The target is the C-terminal domain-containing protein of transcriptional coactivator p15 (PC4) from Autobranchia, a group of bivalve molluscs. The binder is a nanobody, a single antibody domain that reaches its target mainly through three loops, CDR1, CDR2 and CDR3.

The site poses a mixed chemical problem. One part is a β-sheet surface where greasy and aromatic side chains sit among lysines. Beside it runs a helix with its own greasy face, edged by charged residues. A binder has to cover the oily patches without burying charge badly, and find polar partners where the surface is polar. The structures and outcomes described here are all computed, not measured, and real binding may differ.

Target sequence: MTSSSSCGSIGFHRSKFVQAKEWKDQIRIDVREWELKDGKLIPTRKGISLSLNRWKLLTNSFDKLDQALAEQKDHSSHLGRNVYSSVQARANCVNIRQYWLPPNETEVVPTRKGITLRPGEYAKLKDVASVIGDFVPELNSIVPCPYSSDHQNQLGFLRCSECNPDNFLVW

Starting nanobody: QVQLQESGGGLVQAGGSLRLSCAASGSKLRLDPAGWYRQAPGKQREFVAISGLLSTDYAGSVKGRFTISRDNAKNTVYLQMNSLEPEDTAVYYCNVIKSNDQYWGQGTQVTVSA

Backbone model:
Amino acid sequence: MTSSSSCGSIGFHRSKFVQAKEWKDQIRIDVREWELKDGKLIPTRKGISLSLNRWKLLTNSFDKLDQALAEQKDHSSHLGRNVYSSVQARANCVNIRQYWLPPNETEVVPTRKGITLRPGEYAKLKDVASVIGDFVPELNSIVPCPYSSDHQNQLGFLRCSECNPDNFLVW
Amino acid sequence: QVQLQESGGGLVQAGGSLRLSCAASGSKLRLDPAGWYRQAPGKQREFVAISGLLSTDYAGSVKGRFTISRDNAKNTVYLQMNSLEPEDTAVYYCNVIKSNDQYWGQGTQVTVSA
Repeated sequence: MTSSSSCGSIGFHRSKFVQAKEWKDQIRIDVREWELKDGKLIPTRKGISLSLNRWKLLTNSFDKLDQALAEQKDHSSHLGRNVYSSVQARANCVNIRQYWLPPNETEVVPTRKGITLRPGEYAKLKDVASVIGDFVPELNSIVPCPYSSDHQNQLGFLRCSECNPDNFLVW
Repeated sequence: QVQLQESGGGLVQAGGSLRLSCAASGSKLRLDPAGWYRQAPGKQREFVAISGLLSTDYAGSVKGRFTISRDNAKNTVYLQMNSLEPEDTAVYYCNVIKSNDQYWGQGTQVTVSA
């Protein structure tokens, strides 16, 4: 039923939700697949929990993701630390996913902590983003890390464990 | 934490309509998925509908007849049930999924007479 090679393939009885969750006195935005199992919706491992900083960086990447989908081109935007949003043009989907660098390897690989969105689901995610500040007012005061004044120069950027995509030691 | 109270159930003739309400207290719903399940006598509890901001989903048996909605200002979830059939007779339960925990109301009886 489910095809692992297609971003548009959804197993039967699956829904994708956005939740605001509180963890250690911080609010995170969780985007996750849920499945209907034995008459009850349960969360799956196919999802990602984003800090408010990374959520804002995701929303800032929408224009590039839109362009990539329209032009049928691959694209990737860094959302902080080890998290990326991307377009997989061949599968016609948007991916939001955590990566890691395996021991003794030189290339990062995707983890199972992520979610893949069909174009219609991605459109709904953008609709959520346009109203989410009404539900999560804490977002209104967030200045994403790359835009802060102490990261406006190259040195500040390169030293930041969140902003620098090559700082694997903090992943 | 969140407490859920259903209302709006009752007796209705086939073809009629009812609107169920689920008032949440103790915590705001915000973006939490919220929905409805039902349990008929002698049967297992079954999924009816769920609303999140990214996805809304319905059981096949109620799709097109039932509509879930929410009013976050009132911290309330609704189930508009139209074209009711005797097979819809059940106790209807409100459900909220918050931080991977599921919360349930006490239920409200819906009885649909032929």

Residues are numbered sequentially along each chain, not by an antibody scheme. The starting nanobody is the first reference. Its Leu31, Leu53 and Leu54 meet the greasy surfaces, Arg30 lies near the helix end at target Phe135, and Asn100 reaches target Lys21.

## Serine 55 to threonine

This mutant changes one CDR2 residue, serine 55 to threonine, and it scores below the reference. Ser55 sits close to target Ser15, Lys16 and Phe17 but makes little contact. Thr55 touches Lys16 and hydrogen-bonds to its backbone. On contacts alone that looks like an improvement, so they don't explain the predicted loss. The reference stays as it was.

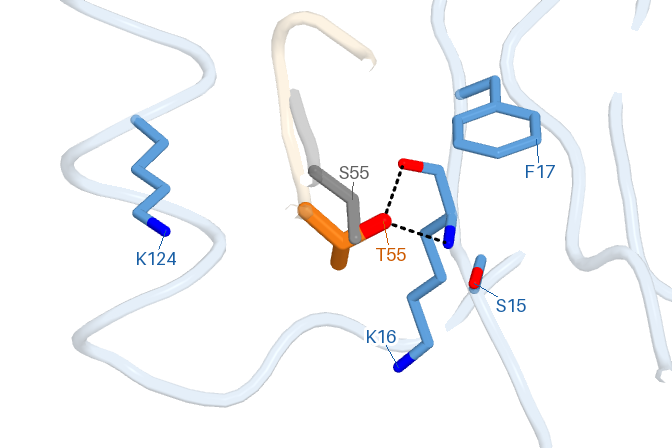
Serine 55 to threonine, with the old side chain in gray, the new one in orange and target residues, including Ser15, Lys16 and Phe17, in blue. These views use one predicted model apiece and draw its polar contacts as dashes; the description keeps to bonds found in a majority of the models.

## Asparagine 100 to aspartate

In CDR3, asparagine 100 becomes aspartate, and the modelled interaction is about as strong as before. Asn100 hydrogen-bonds to target Lys21; Asp100 forms a salt bridge with the same lysine. The negative charge suits a positive partner, but here one good polar contact probably just replaces another. The substitution is not carried forward.

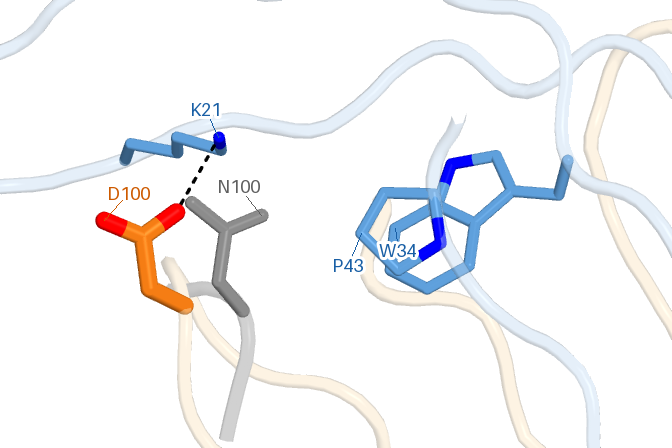
Asparagine 100 to aspartate, shown with target Lys21, Trp34 and Pro43.

## Arginine 30 to phenylalanine

Here arginine 30 in CDR1 is replaced by phenylalanine, and the mutant scores above the reference. Arg30 lies against target Phe135, hydrogen-bonds to its backbone and pairs with Glu138. Phe30 gives up both polar interactions but touches Val131 as well as Phe135. Nearby, Ser55 and Asp57 gain contacts with the target strand, while Leu31 and Asn72 lose theirs with Phe135. A likely reason for the predicted gain is that an aromatic, uncharged side chain suits this greasy end of the helix. The mutant becomes the new reference.

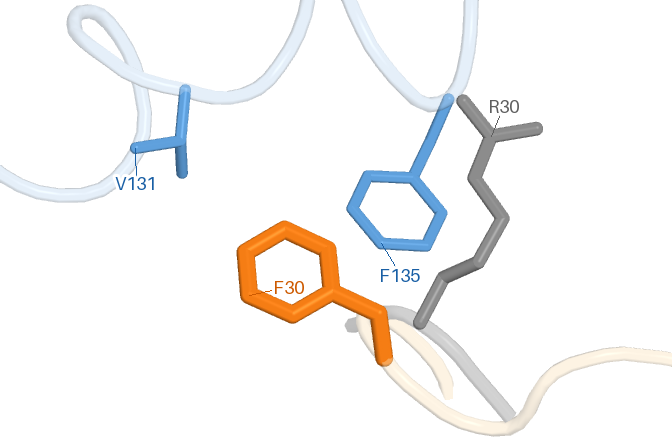
Arginine 30 to phenylalanine, with the old binder laid onto the new pose, beside target Val131 and Phe135.

## Positions 30, 50 and 54

Three substitutions come together: phenylalanine 30 to tryptophan, isoleucine 50 to valine and leucine 54 to aspartate. Predicted affinity falls sharply. Trp30 keeps Phe135 but loses Val131, and Val50 still touches Phe17 and Leu41. The larger change is at position 54 in CDR2, where leucine rests on target Lys16, Val18, Lys124 and Leu125 while aspartate makes almost no contact. Ser55 also loses its hold on Ser15 and Lys16. The short, charged side chain probably cannot replace leucine's greasy contacts, though the trio's effects are not separated. The reference is kept.

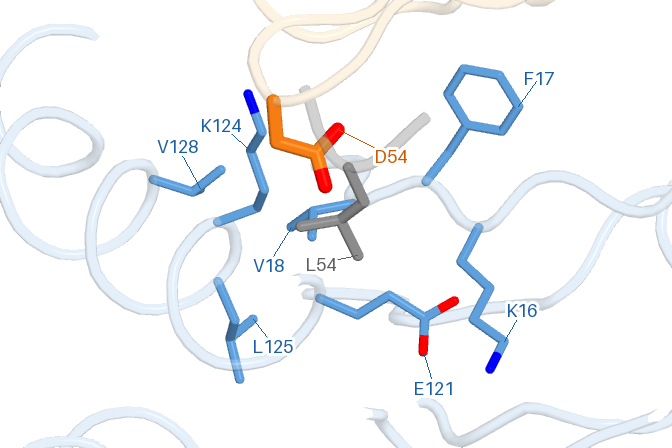
Leucine 54 to aspartate, shown with target residues including Lys16, Val18, Lys124 and Leu125.

## Positions 31, 50 and 97

This mutant combines leucine 31 to isoleucine, isoleucine 50 to leucine and isoleucine 97 to serine, and it is predicted to diminish binding severely. In the reference, Leu31 touches target Ile132, Ile50 sits against Phe17 and Leu41, and Ile97 covers Trp34 while its backbone hydrogen-bonds to Gln19. For the mutant, the model finds no placement it trusts, so there are no new contacts to compare and no way to say which substitution matters most. None is kept.

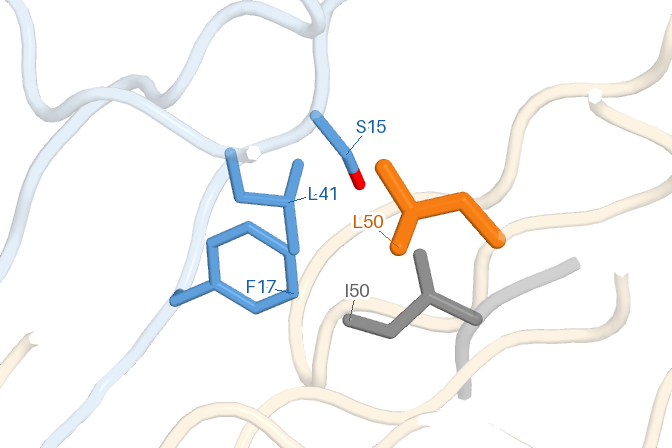
Isoleucine 50 to leucine, shown with target Ser15, Phe17 and Leu41.

## Serine 99 to isoleucine

Serine 99 in CDR3 changes to isoleucine, bringing a predicted loss. Ser99 lies near target Gln19, Lys21 and Glu22 without much contact. Ile99 does no better beside Gln19 and Lys21, and Asp57 loses its contact with Ser15. An oily side chain probably gains little among such polar neighbors. The reference is unchanged.

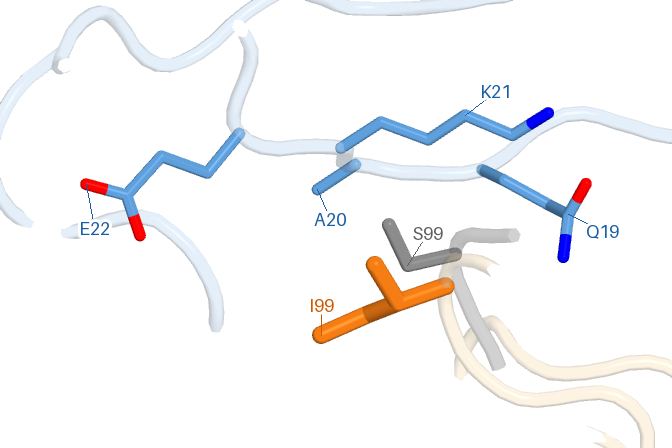
Serine 99 to isoleucine, shown with target Gln19, Ala20, Lys21 and Glu22.

## Positions 28, 54 and 98

Lysine 28 becomes asparagine, leucine 54 becomes arginine and lysine 98 becomes arginine. The mutant scores far below the reference. Positions 28 and 98 have little contact with the target before or after. Arg54, by contrast, leaves Lys16, Val18, Lys124 and Leu125 for Asp127 and Val128, and Ser55 loses its contacts with Ser15 and Lys16. New contacts from Leu31 and Leu53 to Phe135 do not make up for this. Position 54 is the likeliest source of the trouble, perhaps because a charged side chain replaces a greasy one, but the mutant does not isolate it. Nothing is carried forward.

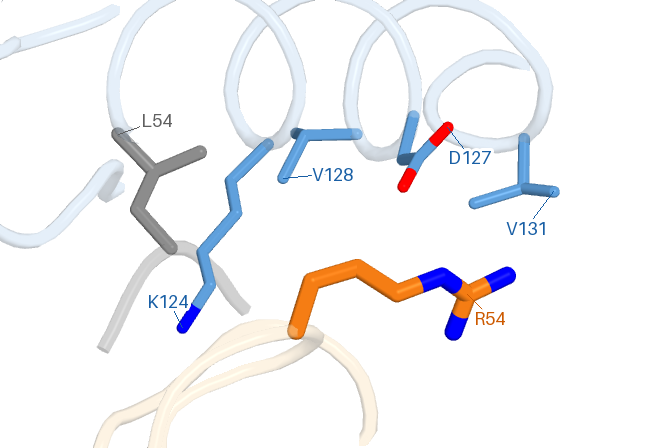
Leucine 54 to arginine, with the old binder laid onto the new pose, beside target Lys124, Asp127, Val128 and Val131.

## Positions 30, 53 and 97

With phenylalanine 30 to tryptophan, leucine 53 to valine and isoleucine 97 to lysine, predicted affinity barely moves. Trp30 touches Val131 and Phe135 as phenylalanine does, and Val53 keeps leucine's contact with Val128. Lys97 still lies against Trp34, and its backbone still hydrogen-bonds to Gln19. Elsewhere, Tyr37 loses a hydrogen bond to the backbone of Leu41, while Asn100 gains one to the backbone of Glu22. The main contacts survive, which may be why the result holds level, although opposing effects could be hidden. The reference remains in place.

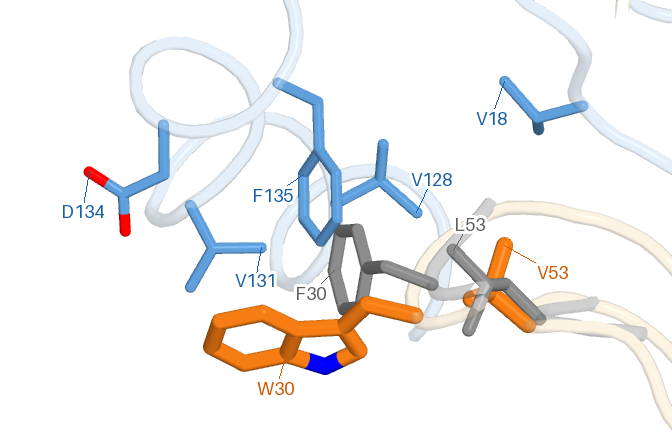
Phenylalanine 30 to tryptophan and leucine 53 to valine, shown with target residues including Val128, Val131 and Phe135.

## Positions 31, 55 and 99

Leucine 31 to arginine, serine 55 to lysine and serine 99 to threonine are made together, and the modelled interaction becomes far weaker. The reference has Leu31 on Ile132 and Ser55 snug against Ser15 and Lys16, with hydrogen bonds to the Lys16 backbone. The mutant's predicted placement is too uncertain to read contacts from. Lysine's bulk may be unwelcome where small Ser55 fits closely, but the three effects cannot be told apart. The reference stands.

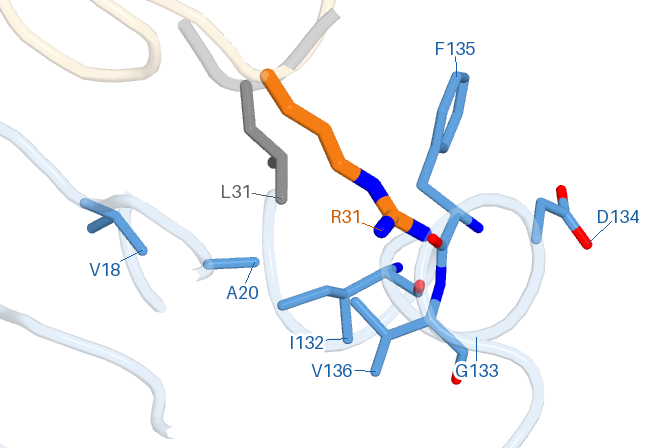
Leucine 31 to arginine, with the mutant laid onto the earlier design's pose, beside target residues including Ile132 and Phe135.

## Serine 99 to asparagine

Serine 99 now changes to asparagine, and the mutant scores level with the reference. Asn99 gains a hydrogen bond from its own backbone to Gln19, and its side chain forms another to the backbone of Glu22. Leu31 also picks up Phe135. These additions bring no predicted gain, perhaps because polar groups must give up water to make such bonds. The substitution is not adopted.

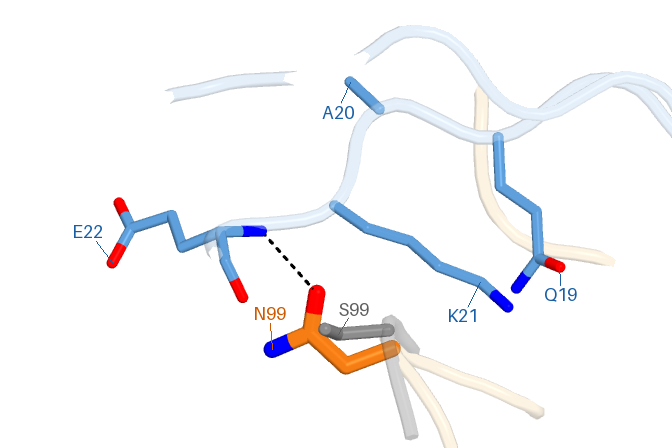
Serine 99 to asparagine, shown with target Gln19, Ala20, Lys21 and Glu22.

## Positions 52, 55 and 99

Glycine 52 to leucine, serine 55 to glutamate and serine 99 to leucine form the next mutant, which is predicted to bind far more weakly. Gly52 lies near target Phe17 with little contact, and Ser55 holds Ser15 and Lys16. Again no trustworthy placement emerges, so the contacts cannot show which substitution does the damage. The reference does not change.

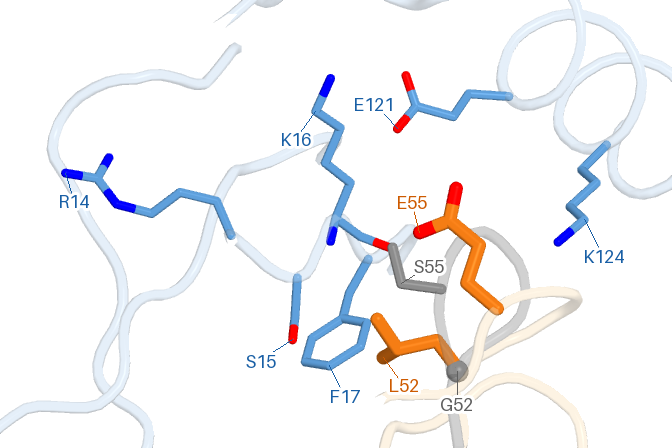
Serine 55 to glutamate and glycine 52 to leucine, with the mutant laid onto the earlier design's pose, beside target residues including Ser15, Lys16 and Phe17.

## Lysine 28 to glutamate

Lysine 28 in CDR1 becomes glutamate, with no real change in predicted affinity. Lys28 has no lasting contact with the target, and Glu28 only comes near Phe135. Reversing a charge probably matters little where the side chain has no close partner. The reference keeps its lysine.

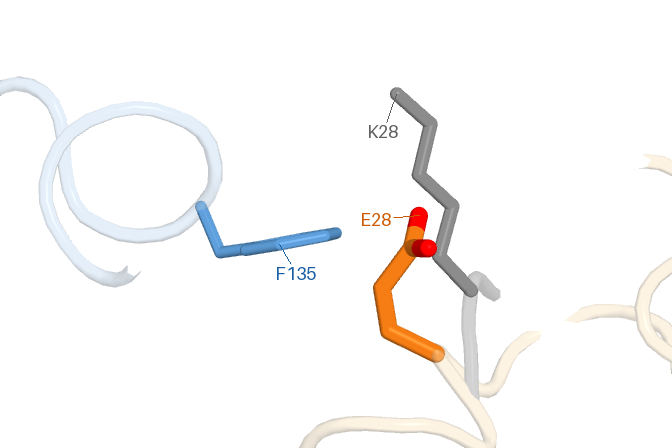
Lysine 28 to glutamate, shown with target Phe135.

## Positions 31, 33 and 100

Leucine 31 to threonine, proline 33 to leucine and asparagine 100 to aspartate together are predicted to boost binding. Thr31 keeps Ile132, adds Gln19 and Ala20, and hydrogen-bonds to the Ala20 backbone. Leu33 keeps proline's contacts with Phe17 and Gln19 and also reaches Trp34. Asp100 forms a salt bridge with Lys21, which Asn100 hardly touches in this reference.

The whole pose shifts too: Leu53 gains Val131, Ile132 and Phe135, while Leu54 gives up Lys16, Val18 and Lys124. Better-matched polar and greasy contacts may explain the gain, but its shares cannot be assigned. Aspartate 100 alone made no difference in the starting design. All three substitutions enter the new reference.

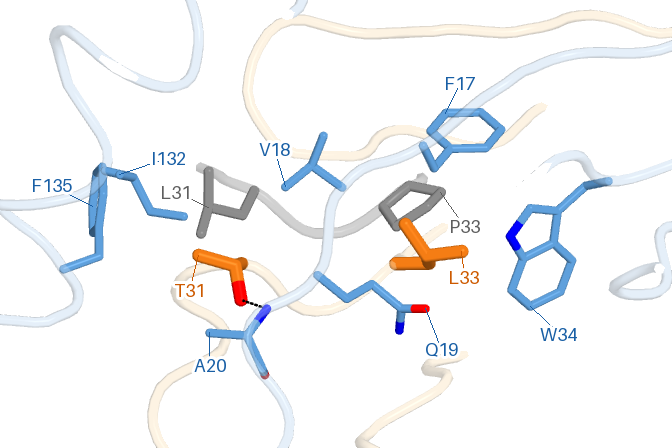
Leucine 31 to threonine and proline 33 to leucine, shown with target residues including Phe17, Gln19, Ala20, Trp34 and Ile132.

## Glycine 52 to leucine

Glycine 52 to leucine returns, this time alone, and predicted affinity drops steeply. Leu52 does touch target Phe17 and Gln19. Yet Thr31 loses its hydrogen bond to the Ala20 backbone, and Leu53 loses Val128 and Val131. The added bulk probably pushes its neighbors out of place. The reference retains glycine.

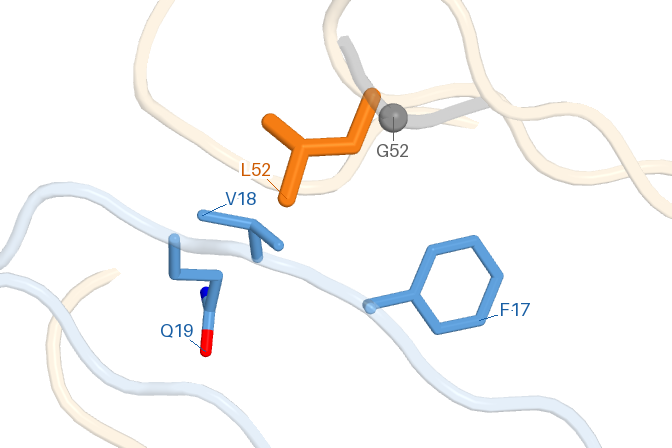
Glycine 52 to leucine, shown with target Phe17, Val18 and Gln19.

## Positions 53, 54 and 57

Leucine 53 to lysine, leucine 54 to lysine and aspartate 57 to glycine make up this CDR2 mutant, and it scores far below the reference. Leu53 covers Val128, Val131, Ile132 and Phe135; Leu54 lies along Asp127, Val128 and Val131, with a backbone hydrogen bond to Lys124. Asp57 hydrogen-bonds to His13 and Ser15. The mutant has no reliable placement. Putting two charges where leucines meet a greasy helix is a plausible cause, though the loss of Asp57 may contribute. The reference is retained.

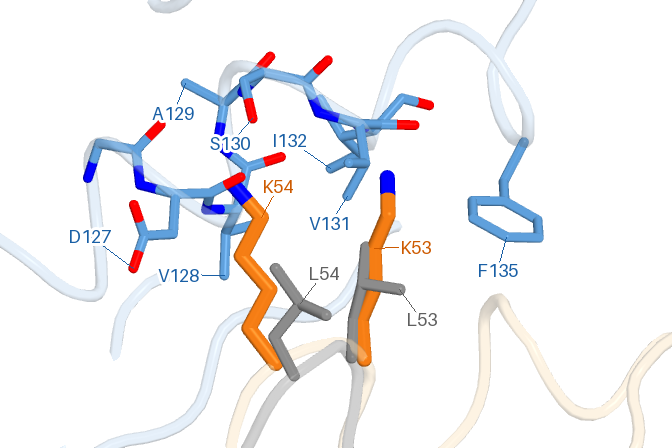
Leucine 53 to lysine and leucine 54 to lysine, with the mutant laid onto the earlier design's pose, beside target residues including Asp127, Val128, Val131 and Phe135.

## The overall best

The best design is the reference from the mutant at positions 31, 33 and 100. It carries Phe30, Thr31, Leu33 and Asp100, and its predicted affinity is far above that of the starting nanobody.

Final nanobody: QVQLQESGGGLVQAGGSLRLSCAASGSKLFTDLAGWYRQAPGKQREFVAISGLLSTDYAGSVKGRFTISRDNAKNTVYLQMNSLEPEDTAVYYCNVIKSDDQYWGQGTQVTVSA

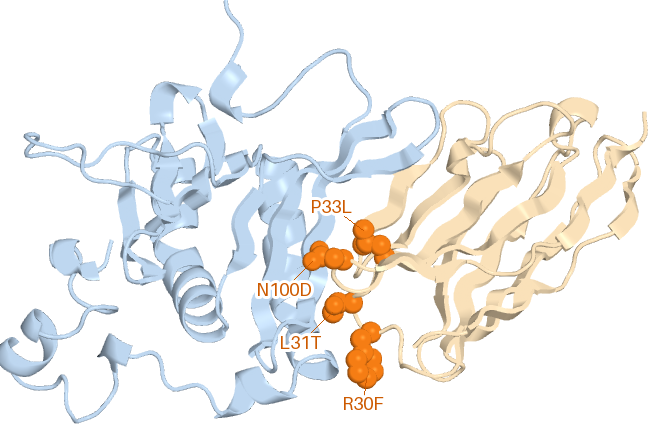
The whole final complex, with the target in pale blue, the binder in pale orange and the side chains that differ from the start as orange spheres.

## What this target wants from a binder

The predictions favor greasy side chains against the target's helix. Phenylalanine at 30 suits Phe135, and tryptophan may serve there too. Leucine at 53 and 54 covers the valine-rich face; valine at 53 seems tolerable, but every mutant with a charge at 54 fares far worse, always alongside other substitutions.

Against the sheet, leucine at 33 reaches Phe17, Gln19 and Trp34, while threonine at 31 can satisfy the Ala20 backbone. Both arrive together with aspartate 100, so their separate worth is unknown. That aspartate suits Lys21, though it shows no benefit alone in the starting design. Ile50 bridges Phe17 and Leu41, and its replacements appear only in failing combinations. Position 97 seems to tolerate lysine.

Small residues matter where the loops run close to the target. Glycine is strongly favored at 52, and serine at 55, where even threonine costs predicted affinity. Position 99 accepts serine or asparagine, but isoleucine is disfavored. Asp57 is worth keeping for His13 and Ser15, though its loss is never tested alone. Position 28 offers little leverage.

Above all, avoid bulk at 52 and 55 and charge at 54, and don't count on an extra contact to bring a predicted gain: several mutants add contacts and still score no better.